The surface covered by this nanobody lies on a clostridial dephospho-CoA kinase, the enzyme that completes coenzyme A synthesis. It combines exposed strand residues, acidic loops and neighboring helices, including the one at the C-terminus. All structures and effects here are computational: each variant was judged by its predicted interface, and none by experiment.

Target sequence: MIVLGLTGGIASGKSTVSQMLKEKGFPIIDADMIAREILKIGEVAFNRVIESFGIQILNPEGEIDRKRLREIVFNDNEKLKTLNEITHPEILKRINEKIKIYDTKGYRLCVVDAALLIETGFYKNVDFVLLVYCDRETQLNRLMNRDGLTYEQAIRMINSQMDFEEKKKYADYIIDNSKDLENTKKQLDYIINSILSMEEMNE

Starting nanobody: DVQLVESGGGVVQPGGSLRLSCVASGYTSSIRSSGWYRQAPGKEREKVAHILGSGVATYADSAKGRFTISRDESKNTVYLQMNSLRPEDTAAYYCRATFLGSPNIYWGQGTLVTVSS

Computed backbone of the complex, before any changes:
Amino acid sequence: MIVLGLTGGIASGKSTVSQMLKEKGFPIIDADMIAREILKIGEVAFNRVIESFGIQILNPEGEIDRKRLREIVFNDNEKLKTLNEITHPEILKRINEKIKIYDTKGYRLCVVDAALLIETGFYKNVDFVLLVYCDRETQLNRLMNRDGLTYEQAIRMINSQMDFEEKKKYADYIIDNSKDLENTKKQLDYIINSILSMEEMNE
Amino acid sequence: DVQLVESGGGVVQPGGSLRLSCVASGYTSSIRSSGWYRQAPGKEREKVAHILGSGVATYADSAKGRFTISRDESKNTVYLQMNSLRPEDTAAYYCRATFLGSPNIYWGQGTLVTVSS
């Protein structure tokens, strides 16, 4: 089974491409959802994060306050390293379990959908990396119109991520999502057909 | 320029073992993922095992519990340890790899494994 890593910058339209892949019948492994799931009550990572960060990171319902946890690690690189050492192994374990399940079910391709696929090193756990791109003007328009951000807020969010030229070095395929939906779909169809044709043993 | 060269095939008795090797050459980046496929006479090529860059392996049902895929990143080499071999394992075995920064799947020329009494 081919494992396709899907990533993209903020407001690039990664979710649009993910939905198109789902509509093609491919299973989607949502790594961002897994990152939330592994921090739920009863999970191994939940207990280890509390042991390292203390019960003050809990909300009144006894769940990890993800916003508070992010604020703590934003200002402390050692605490960020500790959090990553606890959570990344559990996220990767869950991704790998899902890959094995879908391979056993006979799927030809599955998708690992992760906003931070490159930054976390999880790109090493896929066959190909598909990077969803859009130009800066399109990113700005989407952030301002969709999320109601000011120009300055939108620029700050775009600049907080790894630069596109740096991400591009890790990509095997790039979709330009700066145009309409049909253009994006045509690019995706071409890429998927190319990958599946290479997997077929035609000599 | 990219070449995958398989070795370690041969003739072995039922219940015997073989270790296949696949060496990647002519590429400047490391192997990202790799696998082993096989083709018996008169049959279609089938997956045997696949391994991702993180070391996660998946196997065909016919290979589970008998075969182990592994890799050595320092040598750009992929291995298939085949134990408890059966006559139905007789096939040409092909190495398959992908590389960081390449949109291509690469295939080796194959190595023959014969299991006969």

Residues are numbered sequentially along each chain, without an antibody numbering scheme. In the starting model, the binder's Arg32, Ser33 and His50 converged on the target's Asp127. CDR2 lay against the target's Lys124 to Val126 and the helix carrying Asn96 and Ile99, while CDR3 covered the target's Phe128, Asp172, Tyr173, Met198 and Glu199. Each variant was built on and compared with the incumbent, the best design up to that point.

Y59E+S102P was computed to be unfavorable. In CDR2, Tyr59 had only grazed the target's Asp103, and glutamate found no lasting partner. In CDR3, Ser102 had hydrogen-bonded through its backbone to the target's Asp172, whereas proline barely reached it, and the neighboring Pro103 lost its bond to the target's Tyr173. Proline lacks an amide hydrogen and restricts the backbone, which may have disturbed the loop despite new contacts from the binder's Asn104.

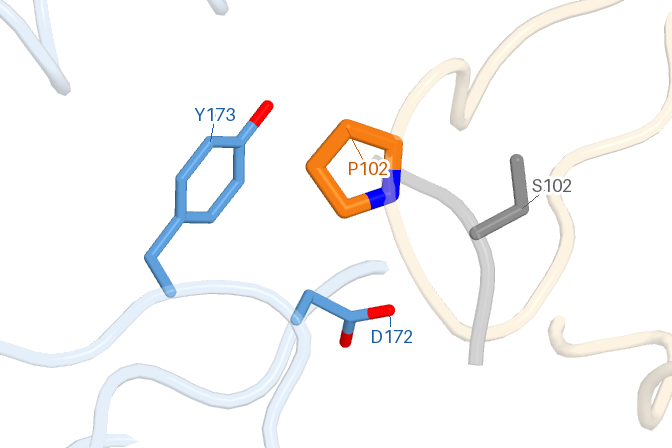
S102P beside the target's Asp172 and Tyr173, with the old side chain gray, the new one orange and target residues blue. In every panel, a dashed line is a polar contact in that particular model; the text goes by what most predictions agree on, which may be fewer bonds.

With R32S+F99Y, predicted affinity decreased sharply, and the binder could not be placed reliably. Arg32 in CDR1 had formed a salt bridge with the target's Asp172 and a hydrogen bond to the backbone of its Asp127, while Phe99 in CDR3 had been peripheral. Serine has neither the reach nor the charge of arginine, making it the likelier cause, though it was not tested alone.

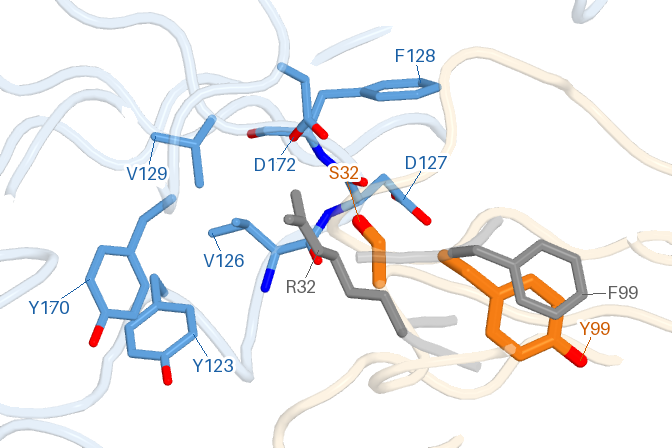
R32S and F99Y laid onto the earlier design's pose, near the target's Val126, Asp127, Phe128 and Asp172.

R32K+Y59K was expected to be a weaker binder. Lys32 preserved the salt bridge and hydrogen bond but no longer lay against the target's Val126, and Lys59 made no steady contact. The binder's Tyr37, Leu52 and Thr58 also lost interactions. A positive charge at position 32 seemed to preserve the pose, though arginine's broader head group may fit better, or the loss of Tyr59 may have mattered.

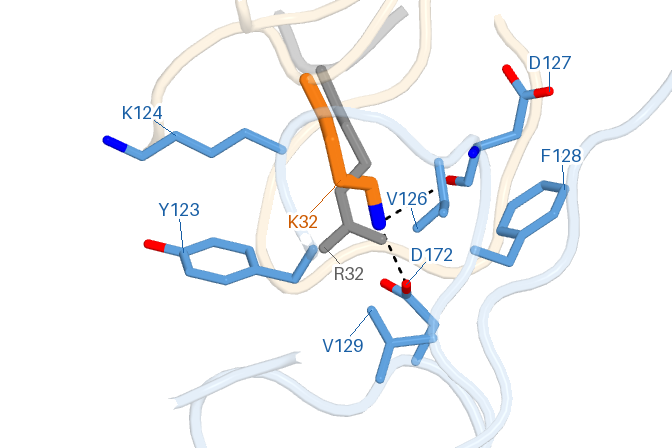
R32K among the target's Val126, Asp127 and Asp172.

G53A+V56F, both in CDR2, increased predicted affinity greatly and became the incumbent. Ala53 kept glycine's backbone hydrogen bond with the target's Lys124 and added packing against that residue. Val56 had touched the target's Asn96 and Lys100, whereas phenylalanine lay against Asn96 and the hydrophobic Ile99. Extra nonpolar burial plausibly outweighed the contacts lost by the binder's Thr58 and Leu100, although the credit cannot be divided between the substitutions.

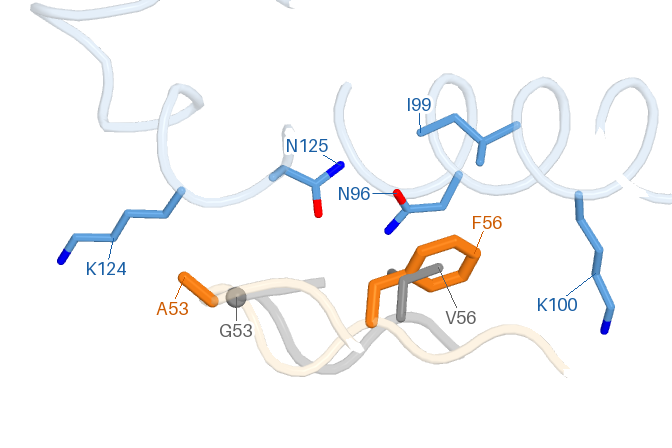
V56F and G53A with the target's Asn96, Ile99, Lys100, Lys124 and Asn125.

F56H+I105M was computed to be strongly unfavorable. His56 still touched the target's Asn96 but let go of Ile99. In CDR3, Met105 kept isoleucine's contacts with the target's Phe128, Met198 and Glu199 and also reached Ile2. The smaller, more polar ring at position 56 was the more evident liability, and the binder's Lys64 also came near the like-charged Lys100 of the target.

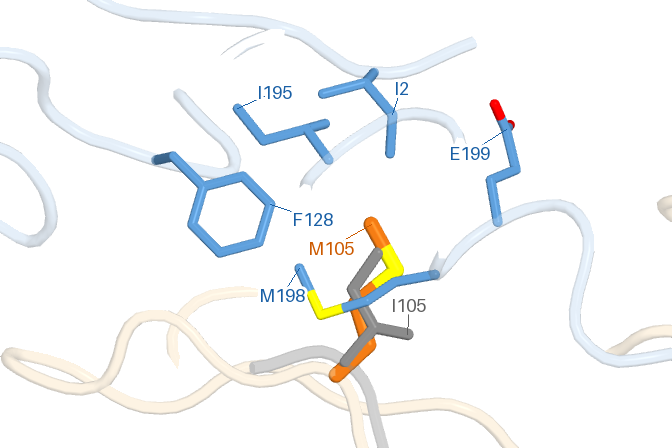
I105M among the target's Ile2, Phe128, Met198 and Glu199.

For S54D+P103F, predicted affinity fell steeply, and no dependable pose emerged. Ser54 in CDR2 had hydrogen-bonded to the target's Lys124 and Asn125, and Pro103 in CDR3 had rested on the target's Tyr173 with a backbone bond to it. A charge in the snug serine site or a bulky ring replacing the rigid proline could each have been responsible.

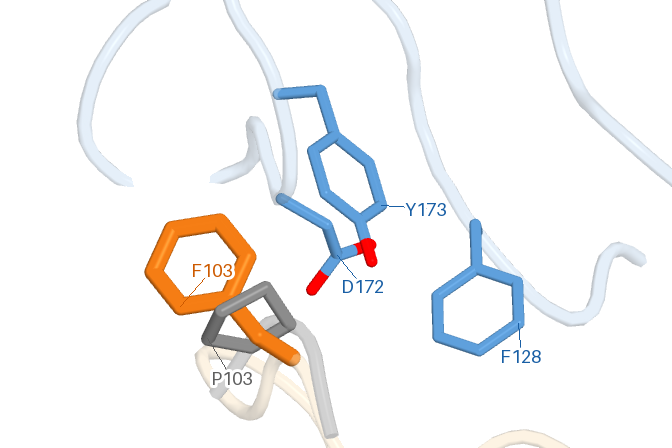
P103F near the target's Phe128, Asp172 and Tyr173.

S33T+T98D was expected to be a much weaker binder, and its placement was uncertain. Ser33 in CDR1 had hydrogen-bonded to the target's Asp127, and Thr98 in CDR3 had leaned on the target's Phe128. Aspartate would bring a negative charge to an aromatic surface flanked by acidic residues, a likely mismatch. Threonine's extra methyl might also have crowded position 33.

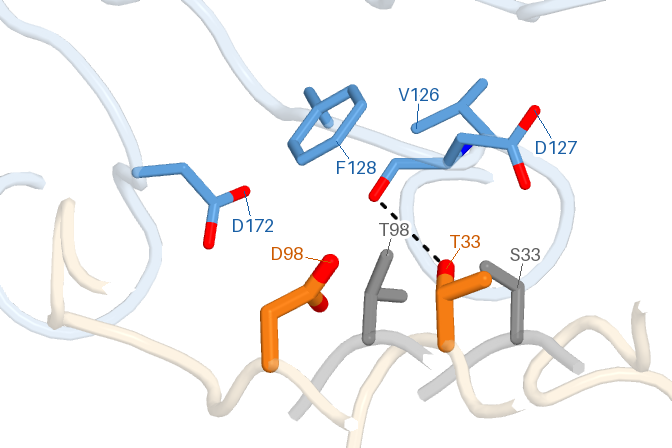
S33T and T98D with the target's Val126, Asp127, Phe128 and Asp172.

Predicted affinity increased with S34A+I105L, and both substitutions were carried into the new incumbent. Position 34 in CDR1 had no stable target contact before or after, and Leu105 touched the same target residues as isoleucine had. The binder's Ser102 regained its backbone bond to the target's Asp172, while Tyr37 lost its bond to the target's Glu199. These contacts did not clearly explain the gain, which may reflect a subtler fit or better internal packing.

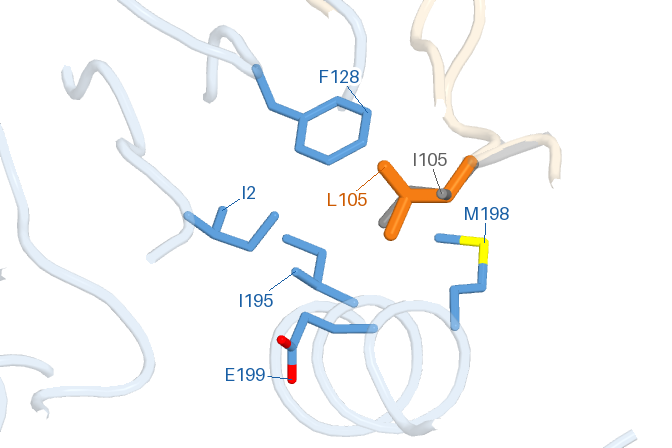
I105L among the target's Phe128, Ile195, Met198 and Glu199.

F56L+R96K was computed to be highly unfavorable. Leu56 retained the target's Asn96 and Ile99 and added Lys100. Lys96 in CDR3 formed a salt bridge with the target's Glu199, which arginine had only skimmed in the incumbent, while the binder's Leu105 lost contact with that glutamate. The added contacts gave little warning of the result, but a flat aromatic ring may cover the helix better than leucine does.

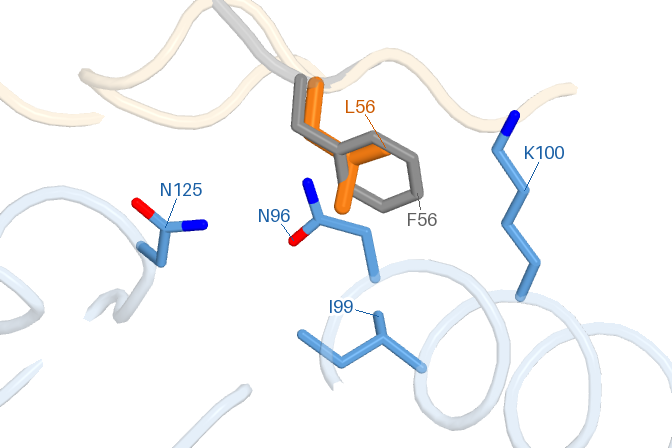
F56L against the target's Asn96, Ile99 and Lys100.

S54R+T98N lowered predicted affinity substantially and shifted the pose. Arg54 still touched the target's Asn125 but lost serine's hydrogen bonds to it and to Lys124. Asn98 left the target's Phe128 and only brushed Asp172, while the binder's Leu105 and Trp107 lost contacts with the C-terminal helix. Arginine was probably too large for its site, and asparagine may have been too polar for the aromatic surface.

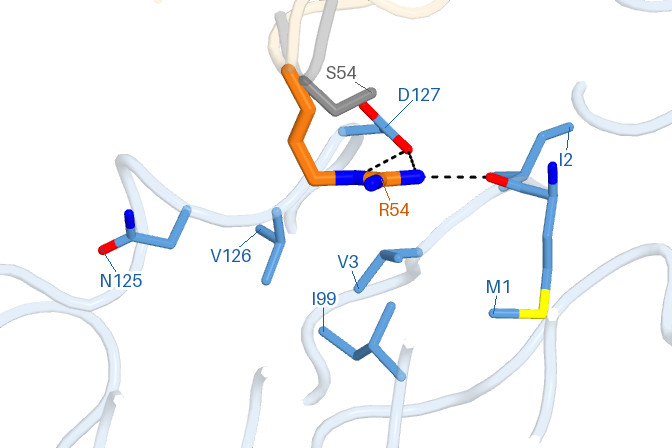
S54R, with the old binder laid onto the new pose, near the target's Ile99, Asn125, Val126 and Asp127.

T98I+L105V was expected to be a weaker binder. Ile98 kept the target's Phe128 and added Asp127, but Val105 held only the target's Met198, giving up Phe128 and Glu199. The backbone bond from the binder's Ser102 also disappeared. Valine appeared too short to span the patch, which could have masked any benefit from isoleucine.

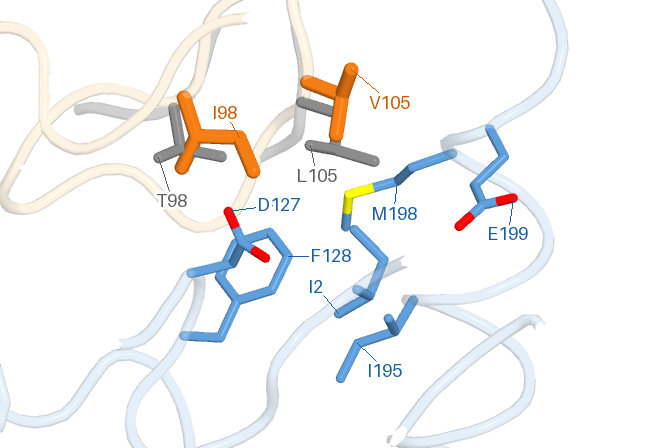
L105V and T98I with the target's Asp127, Phe128, Met198 and Glu199.

With A53S+L105V, the decrease in predicted affinity was large. Val105 again retained only the target's Met198, while Ser53 reproduced alanine's contacts with the target's Lys124. The larger decline than in the previous variant could mean that a hydroxyl was unwelcome at position 53, or that Ile98 had partly compensated for valine.

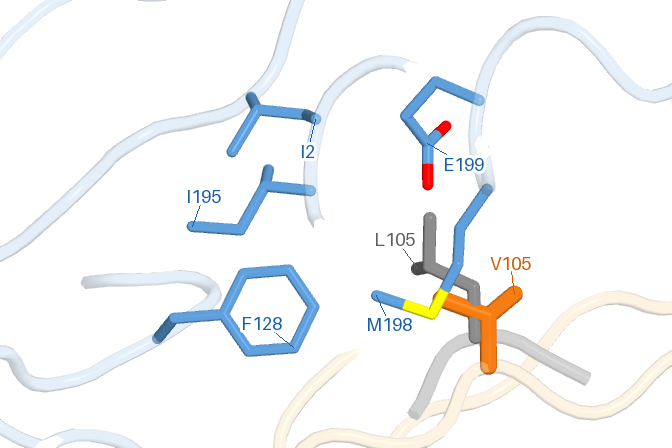
L105V facing the target's Phe128, Met198 and Glu199.

L52I+S102T was computed to be very unfavorable, leaving the binding geometry unresolved. Leu52 in CDR2 had nestled against the target's Asn125 and Val126, and Ser102 had bonded through its backbone to the target's Asp172. Both replacements branch at the beta carbon, and bulk so near the main chain may have distorted either loop.

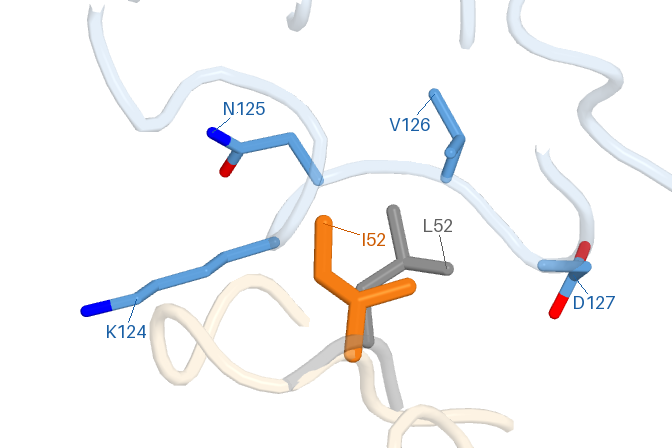
L52I beside the target's Lys124, Asn125, Val126 and Asp127.

L52I+R96Y also cut predicted affinity drastically and gave no trustworthy pose. The binder's Arg96 had made only marginal contact with the target's Ile2 and Glu199. Since L52I was common to this variant and the previous one, the simplest inference was that the site needs leucine's particular shape, although the partner substitutions could have done their own damage.

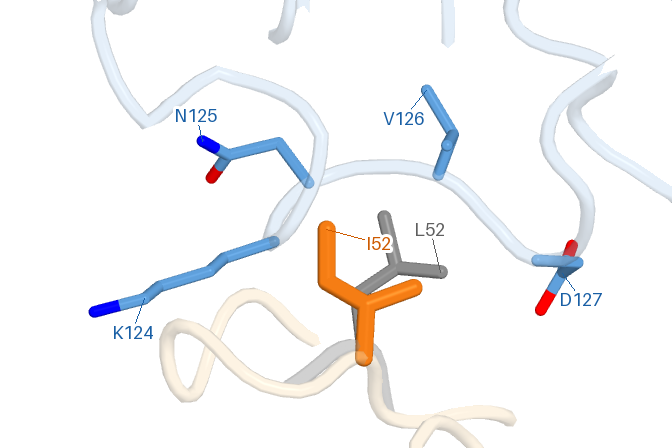
L52I at the target's loop and helix end spanning Lys124 to Asp127.

P103N+N104Q left predicted affinity essentially unchanged, and the incumbent stayed. Asn103 kept proline's interactions with the target's Tyr173 and added a hydrogen bond to the backbone of its Asp172. Gln104 settled against the target's Met198, which asparagine had scarcely reached. The binder's Ser102 lost its backbone bond, so this part of CDR3 apparently traded one set of contacts for a comparable one.

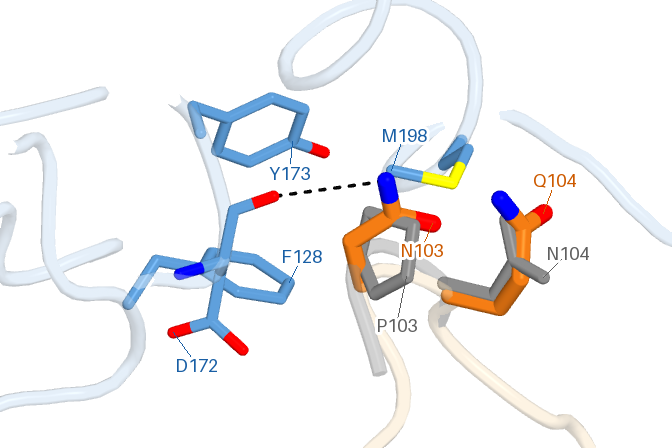
P103N and N104Q with the target's Phe128, Asp172, Tyr173 and Met198.

S33A+S102A was expected to be a far weaker binder. Ala33 still touched the target's Asp127 but could not hydrogen-bond to it, and Ala102 lost the backbone bond to the target's Asp172. Because the latter bond had just proved replaceable, removing a hydroxyl partner from the Asp127 carboxylate was the more persuasive explanation.

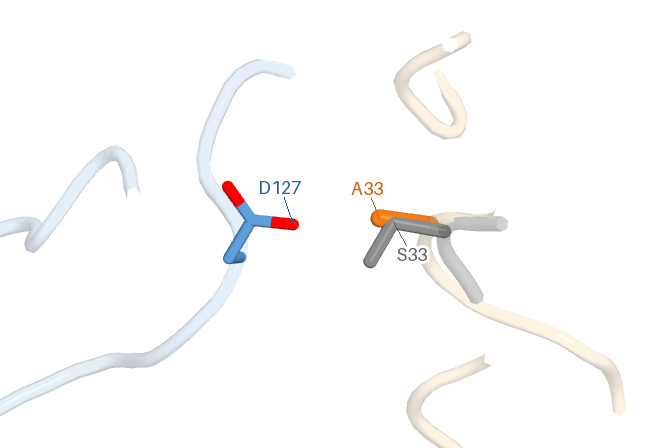
S33A next to the target's Asp127.

The best design overall carried S34A+G53A+V56F+I105L. It had a confidently modelled interface and was expected to be a much stronger binder than the starting nanobody.

Final sequence: DVQLVESGGGVVQPGGSLRLSCVASGYTSSIRSAGWYRQAPGKEREKVAHILASGFATYADSAKGRFTISRDESKNTVYLQMNSLRPEDTAAYYCRATFLGSPNLYWGQGTLVTVSS

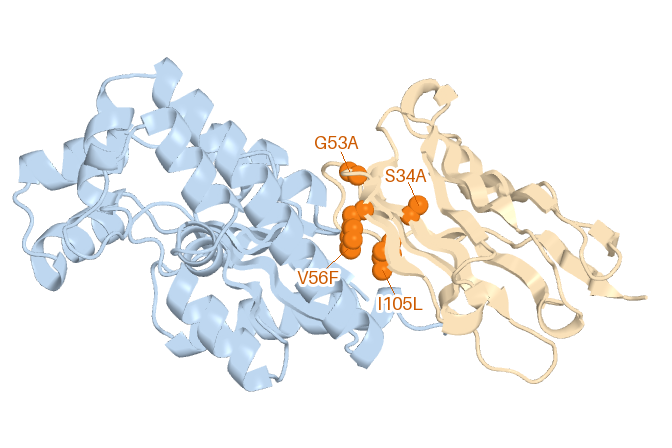
The whole final complex, with the target pale blue, the binder pale orange and side chains that differ from the start as orange spheres.

Because substitutions came in pairs, the preferences at single positions remain inferences. The predictions favored a polar cluster around the target's Asp127 and Asp172, supplied by the binder's Arg32, Ser33 and His50. In CDR2 they favored Leu52 against the target's Asn125 and Val126, small Ala53 and Ser54 along its Lys124 and Asn125, and aromatic Phe56 over its Asn96 and Ile99. In CDR3 they favored Thr98 on the target's Phe128, a backbone bond from position 103 to its Tyr173, and a leucine at 105 long enough to span its Phe128, Met198 and Glu199. Binder positions 103 and 104 tolerated polar replacements together. The predictions argued against removing the charge at 32 or the hydroxyl at 33, beta branching at 52, charged residues at 54, aspartate or asparagine at 98, and shortening 105 to valine.